# A nanobody against a LytTR family DNA-binding domain protein

Target, a LytTR family DNA-binding domain-containing protein from Bacillaceae: ATIPSMSGHRGATALKTKSLQKDDIFVERTGRSTTIVTTTGDIQTYQTLNELKGDLAEKDFIRSHRSFIINIHYIKNFSAYAKNSFIVSFEGTDKKAMMTKQQLEYFKKYYF

Starting nanobody (VHH), 124 residues: QVQLQESGGGLVQAGGSLKLSCTASGLTFSDYTMGWFRQIARKKREFVASITSEDDYTNYLDSVKGRFIISRDDAKNTLYLQMNSLKPEDTAVYYCAAIYGYSFSTRADYYDYWGQGTQVTVSS

Predicted complex (target, then binder):
Amino acid sequence: ATIPSMSGHRGATALKTKSLQKDDIFVERTGRSTTIVTTTGDIQTYQTLNELKGDLAEKDFIRSHRSFIINIHYIKNFSAYAKNSFIVSFEGTDKKAMMTKQQLEYFKKYYF
Amino acid sequence: QVQLQESGGGLVQAGGSLKLSCTASGLTFSDYTMGWFRQIARKKREFVASITSEDDYTNYLDSVKGRFIISRDDAKNTLYLQMNSLKPEDTAVYYCAAIYGYSFSTRADYYDYWGQGTQVTVSS
């Protein structure tokens, strides 16, 4: 059985969802799979975060962590998690993402 | 129970100044990012200014930047808005609002707690 994916064989599904950028809240890479969290549900793909970041509008999305890309318009707040990392909370989902301290300082400087 | 109470509103001539205060109870004030919003009749609440928890990082609506100064005194659980060079278009009900944690949000629907509002009227 084939697994739905944007990468290589099934990329059209994730590419169609990427064209609706206001609904994409964040992206998480887990192993070889990538989950795009949206306001209406999750989309699975094999595309890497580097591939997805290249396709997304730069000013709406940030590579917040090696495993995450987040939509700045959905960020609600940040909470300390570990020495150099923060949990990112969103409007539109109870799911969380991560942001490094370095990326949070960059975000403050260039996007705020 | 959390309460935010605004004060300092009133009637002022164009070009004048007012200072708004908002006292907070029932929350750990230093854990919250605080903001001011305003509502002109029949319109949505508009972001005016915010000041973050911990590092007091400020953000302003472009049209008030340079005229309004947000500040906070965590020891007194009080948020302030110094409004200078007031214009008739600044006439609105001003609301104090709080969002938990470190936030840059300017969206009213993201803020957790709200005051009852204080009227500011700027006459021409």

Residues are numbered sequentially along each chain, without an antibody numbering scheme. All structures were modelled, and every statement about binding came from a predicted interface, with nothing measured.

The site on the target comprised helical residues H73, Y74, L104, F107 and K108, strand residues K76, N77 and F78, and loop residues I75, E91 and F112. The starting binder approached it with CDR2, near target K108 and F112, and with CDR3, which ran along the strand and reached the helices. Each candidate was built on the working design, the best one so far, and compared with it.

## 1. Y57->I, Y100->N and D112->Y

Predicted binding by the variant with Y57->I in CDR2 and Y100->N and D112->Y in CDR3 trailed far behind that of the starting design. Binder Y57 had lain against target K108 and hydrogen-bonded to its backbone, the backbone of binder Y100 had bonded to target N77, and binder D112 had formed a salt bridge with target K76. The candidate could not be placed reliably on the target. Losing an aromatic ring and a charge pair may have contributed, but no single change could be blamed.

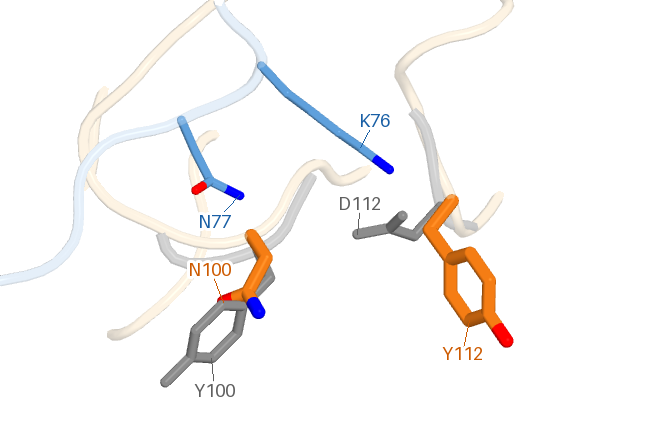
Y100->N and D112->Y laid onto the earlier pose near target K76 and N77, with old side chains in gray, new ones in orange and target residues in blue. Throughout, dashed lines are the polar contacts of just the one model drawn; some don't hold up in repeat predictions, and the text doesn't count them.

## 2. Y57->V, S105->Y and D112->W

When Y57->V was made together with the CDR3 changes S105->Y and D112->W, predicted binding went down sharply. Binder S105 had only grazed target I75 and K76, and tyrosine needed much more room. Valine could not reproduce the Y57 hydrogen bond, nor tryptophan the D112 salt bridge. Again no trustworthy pose emerged, so these explanations remained untested and the starting design stayed.

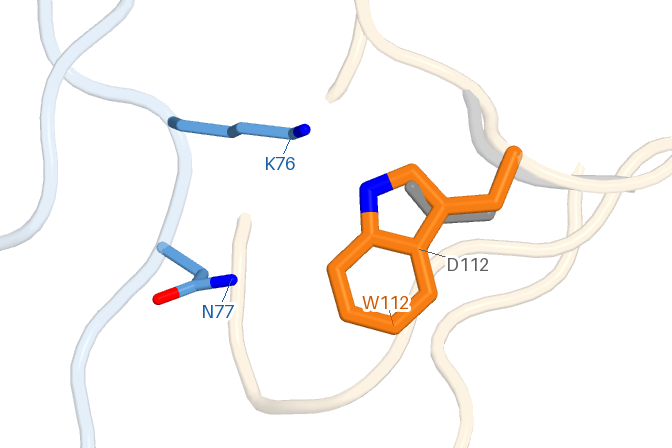
D112->W overlaid on the earlier pose, with target K76 and N77.

## 3. Y57->W

The Y57->W variant was predicted to bind the target better. Tryptophan gave up the hydrogen bond to the backbone of target K108, but still rested against that residue and now reached target F112. Binder F104 also picked up a contact with target L104. The broader ring probably covered the lysine's hydrocarbon stem and the neighbouring phenylalanine well enough to outweigh the lost bond. Y57->W entered the working design.

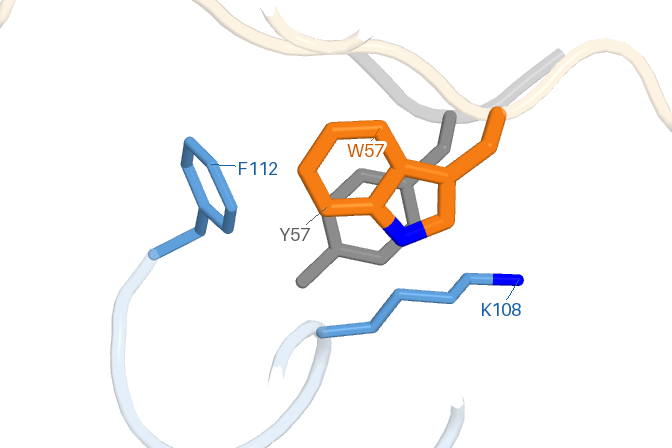
Y57->W beside target K108 and F112.

## 4. Y100->G

Given Y100->G, predicted binding dropped steeply. Binder Y100 had bonded to target N77 through its backbone, which glycine could in principle also do, yet the candidate had no dependable pose. The old contact did not explain this. Glycine may have made CDR3 too flexible in this particular sequence, and the change was set aside.

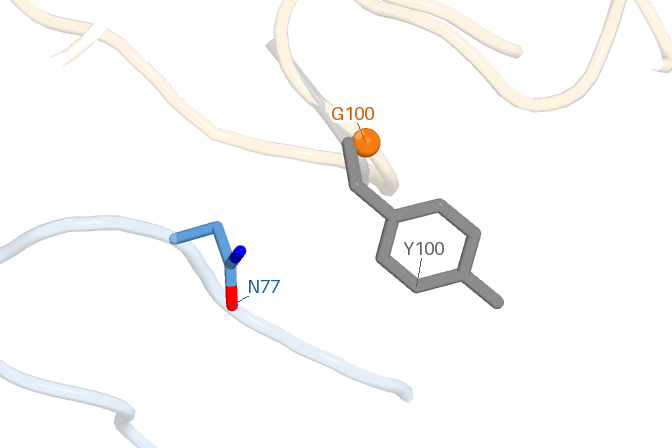
Y100->G superimposed on the earlier pose, next to target N77.

## 5. Y110->D

The CDR3 change Y110->D compromised predicted affinity. Binder Y110 had hydrogen-bonded to the backbone of target H73 and leaned on target Y74 and E91. Aspartate lost these interactions and touched target K76 instead, while bringing a negative charge close to E91. Binder R107 formed new hydrogen bonds to the backbone of target H73 and I75, but these apparently did not make up for the missing ring and the likely repulsion. Tyrosine was retained.

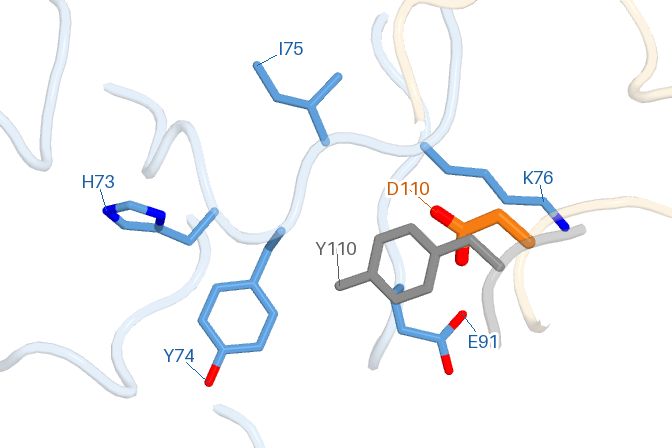
Y110->D among target H73, Y74, I75, K76 and E91.

## 6. D55->M, R107->F and D112->E

Modelled binding by the variant with D55->M in CDR2 and R107->F and D112->E in CDR3 fell well short of the working design's. Binder D55 and D112 had formed salt bridges with target K108 and K76 respectively, while binder R107 had just brushed target H73. None of the replacements held a stable contact, not even glutamate, which kept the negative charge. Binder Y102 gained a contact with target F86 but lost its hydrogen bond to K108, and binder Y110 lost its bond to H73. The loss of these polar anchors was a plausible cause, though the changes could not be separated.

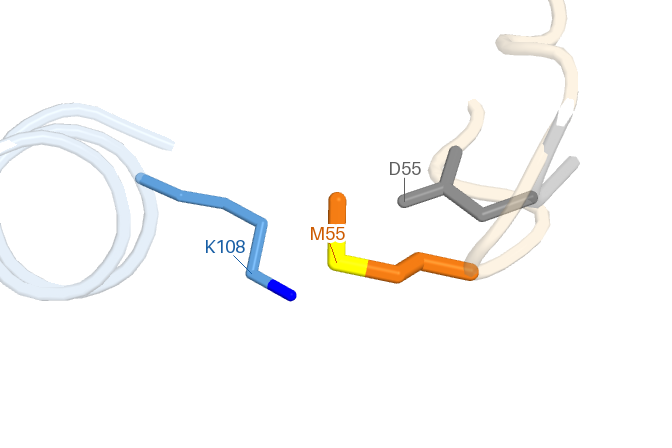
D55->M near target K108.

## 7. F104->L

Making F104->L in CDR3 sent predicted binding up. The binder's phenylalanine had sat in a largely nonpolar patch formed by target F78, L104, F107, K108 and F112. Leucine kept all of these partners except target L104. Since no contact was gained, the contacts alone did not account for the improvement, although a smaller, branched side chain may have fitted with less strain. F104->L joined Y57->W in the working design.

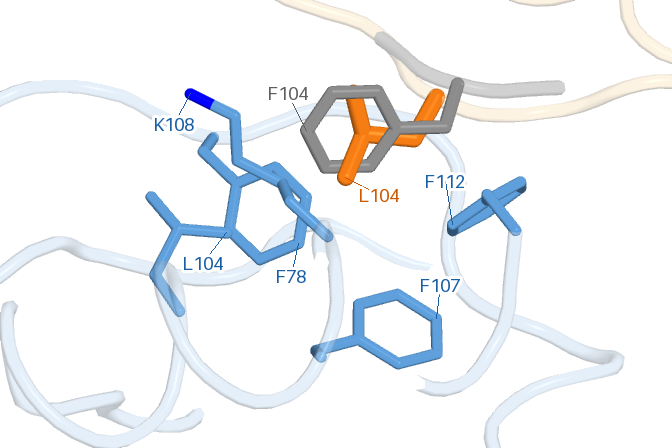
F104->L surrounded by target F78, L104, F107, K108 and F112.

## 8. D55->N, Y102->I and Y110->W

The variant combining D55->N with the CDR3 changes Y102->I and Y110->W was expected to bind the target worse. Neutral asparagine lost the salt bridge to target K108. Isoleucine preserved the backbone pairing and packing of binder Y102 with target F78, but not its hydrogen bond to K108. Tryptophan lay across target Y74, I75, K76 and E91 without the bond to H73. The pose moved, and binder L104 came away from target F78 and K108. Nonpolar contact seemed a poor substitute for the lost polar bonds, and none of the changes was kept.

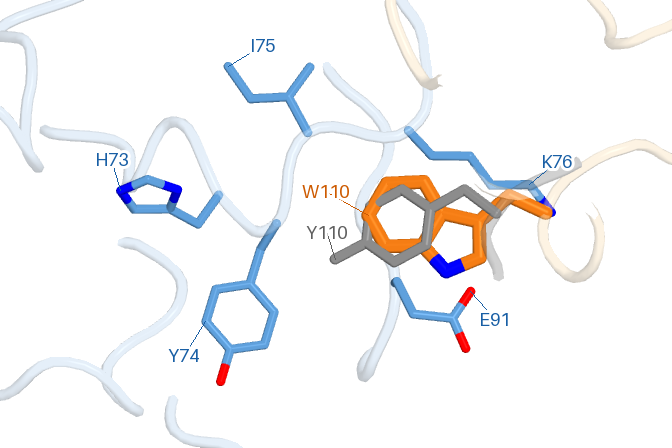
Y110->W with target H73, Y74, I75, K76 and E91.

## 9. D56->G

With D56->G in CDR2, predicted binding stayed about level. Neither aspartate nor glycine made a lasting contact with the target. Unlike its neighbour D55, this binder residue had no charged partner, which probably explained why it could be removed at little cost. The working design was unchanged.

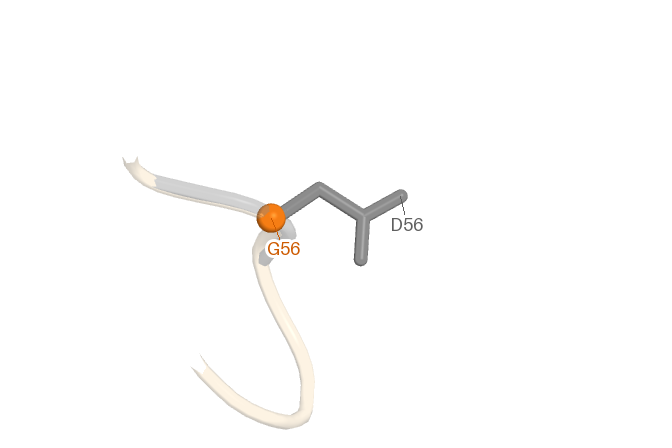
D56->G, with no target residue near enough to be drawn.

## 10. Y102->F

The Y102->F change severely weakened predicted affinity. Phenylalanine kept the backbone hydrogen bond and packing with target F78, but only rested against target K108, where tyrosine had hydrogen-bonded. The effects spread: binder L104 lost target F78 and K108, binder Y110 lost its bond to H73 while touching K76, and binder D55 ended up near the like-charged target E105. Since only a hydroxyl had been removed, that group appeared to help hold the wider interface in position. Y102 stayed.

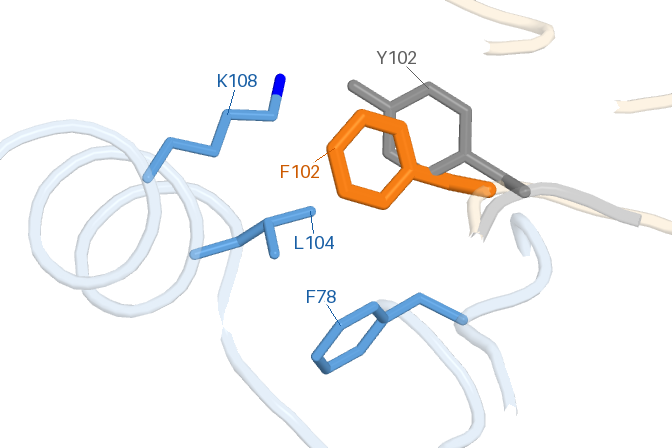
Y102->F beside target F78, L104 and K108.

## 11. S53->N, D56->G and Y100->G

Predicted binding by the variant with S53->N and D56->G in CDR2 and Y100->G in CDR3 surpassed that of the working design. Binder positions 53 and 56 had no persistent target contact before or after, and G100 kept the backbone hydrogen bond to target N77, so the contacts offered no explanation.

On its own, D56->G had been roughly neutral, and Y100->G had been very damaging in candidate 4, before F104->L was present. The effect of G100 therefore seemed to depend on the surrounding sequence, perhaps through loop shape. All three changes were carried forward, with no one of them credited.

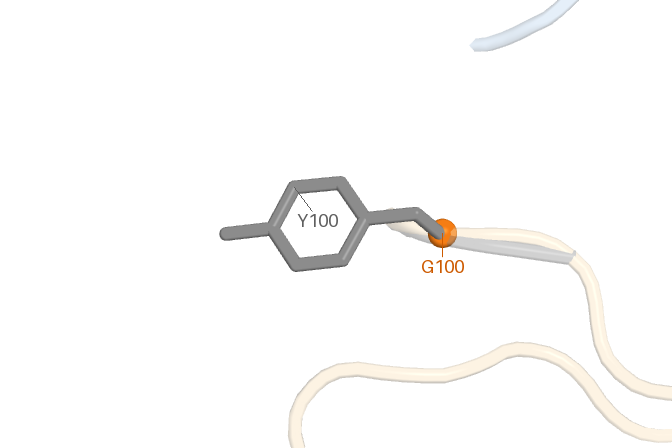
Y100->G, with no target residue close enough to appear.

## 12. I99->N

When I99->N was made in CDR3, predicted binding went down a long way. Binder I99 had packed against target K76, the lysine also held by binder D112. With asparagine, the model found no convincing placement. A polar amide was probably a poor partner for the lysine's hydrocarbon stem, and the isoleucine may also have supported the loop. It was retained.

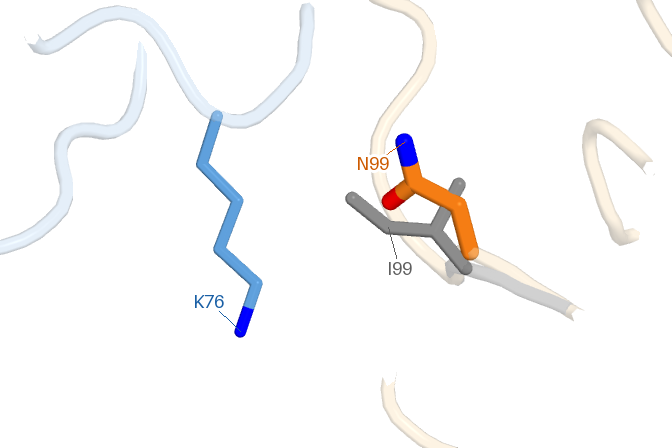
I99->N laid onto the earlier pose beside target K76.

## 13. Y102->M

The Y102->M variant was predicted to bind the target much worse. Methionine kept the backbone pairing and packing with target F78 and reached target F86 and L104, but the hydrogen bond to K108 disappeared. Binder N59 lost its contact with target F112, and binder Y110 traded target Y74 for K76. As with phenylalanine, extra nonpolar contact did not appear to replace the tyrosine hydroxyl, and the change was discarded.

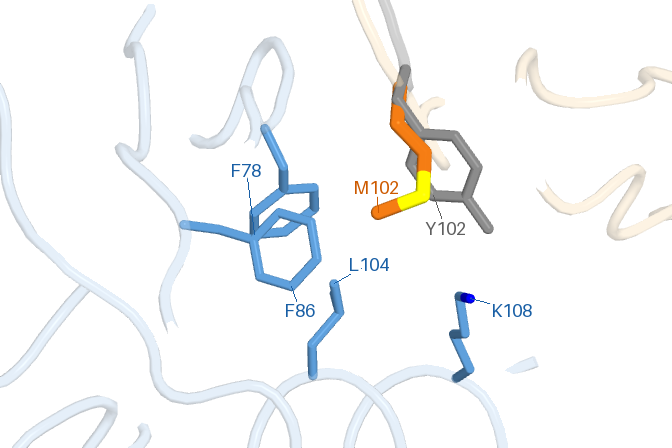
Y102->M with target F78, F86, L104 and K108.

## 14. L104->K

Given L104->K in the binder, computed binding dropped substantially. Lysine still touched target F112 and hydrogen-bonded to the backbone of K108, but no longer packed on target F78, F107 or K108. Binder W57 lost K108, N59 lost F112, and the Y102 hydrogen bond to K108 gave way to simple packing. Binder D109 also came close to the like-charged target E91. The nonpolar patch probably could not accommodate a charged group, so leucine remained.

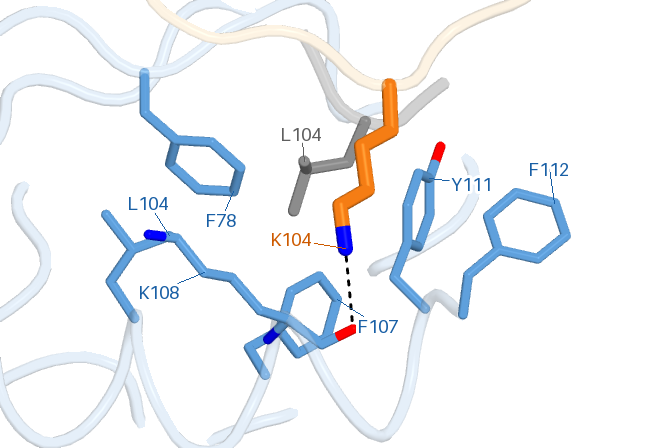
Binder L104->K with target F78, L104, F107, K108, Y111 and F112.

## 15. G100->A, Y102->K and D112->G

Together, G100->A, Y102->K and D112->G badly compromised predicted affinity. These binder positions had supplied the backbone bond to target N77, the contacts with target F78 and K108, and the salt bridge to target K76. No reliable pose remained to inspect. Lysine could have repelled K108, and glycine could not form a salt bridge, but the individual effects were unresolved. The candidate was dropped.

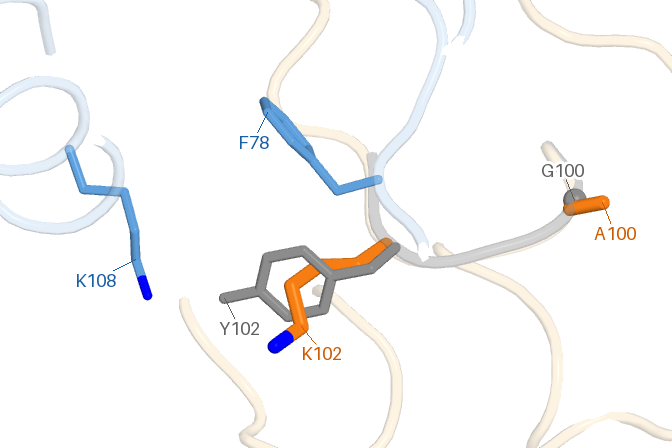
Y102->K and G100->A overlaid on the earlier pose, with target F78 and K108.

## 16. L104->F

Predicted binding by the L104->F variant, which restored the binder's original residue, lagged far behind that of the working design. Phenylalanine touched target F78, F107, K108 and F112, as leucine had, and regained target L104. The result agreed with candidate 7: leucine was preferred in both backgrounds despite reaching less of the patch. Fit was the likelier reason, though the contacts did not show it. Leucine was kept.

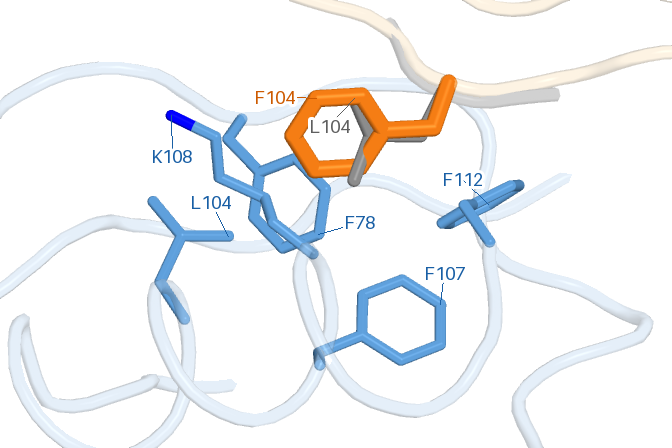
Binder L104->F amid target F78, L104, F107, K108 and F112.

## The final design and what the target favored

The best design was candidate 11, carrying S53->N, D56->G, Y57->W, Y100->G and F104->L. It had a confidently modelled interface and was predicted to bind far better than the start.

Final sequence: QVQLQESGGGLVQAGGSLKLSCTASGLTFSDYTMGWFRQIARKKREFVASITNEDGWTNYLDSVKGRFIISRDDAKNTLYLQMNSLKPEDTAVYYCAAIGGYSLSTRADYYDYWGQGTQVTVSS

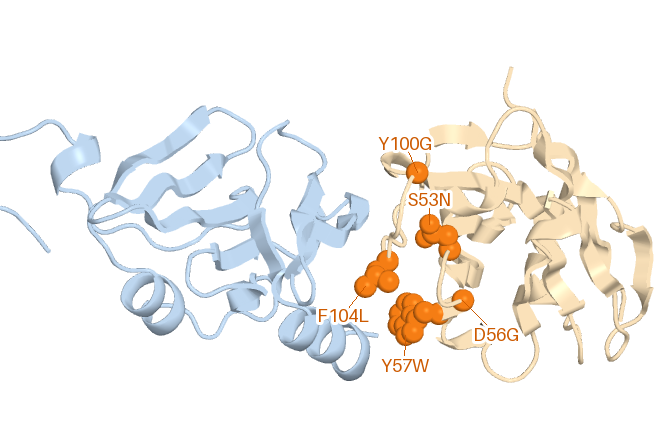
The final complex, with the target in pale blue, the binder in pale orange and side chains that differ from the start as orange spheres.

The predictions favored a compact nonpolar residue at binder position 104, against target F78, F107, K108 and F112. Leucine did better there than phenylalanine or lysine. Beside it, they favored tryptophan at 57 over target K108 and F112, with binder N59 also touching F112.

Along the target strand, the preferred design used backbone hydrogen bonds from binder positions 100 and 102 to N77 and F78, while binder S103 bonded to the backbone of K76. Position 102 called for tyrosine, apparently for its bond to K108, and position 99 for nonpolar isoleucine against K76. Tyrosine was also preferred at 110, bonding to target H73 and covering Y74 and E91. Binder D55 and D112 paired with target K108 and K76, and every candidate that replaced either fared worse, although always alongside other changes.

The predictions argued against removing the Y102 hydroxyl, putting a charge at 104 or a polar residue at 99, and placing an acid near target E91. Position 56 tolerated glycine, whereas glycine at 100 was favored only in the company of other changes.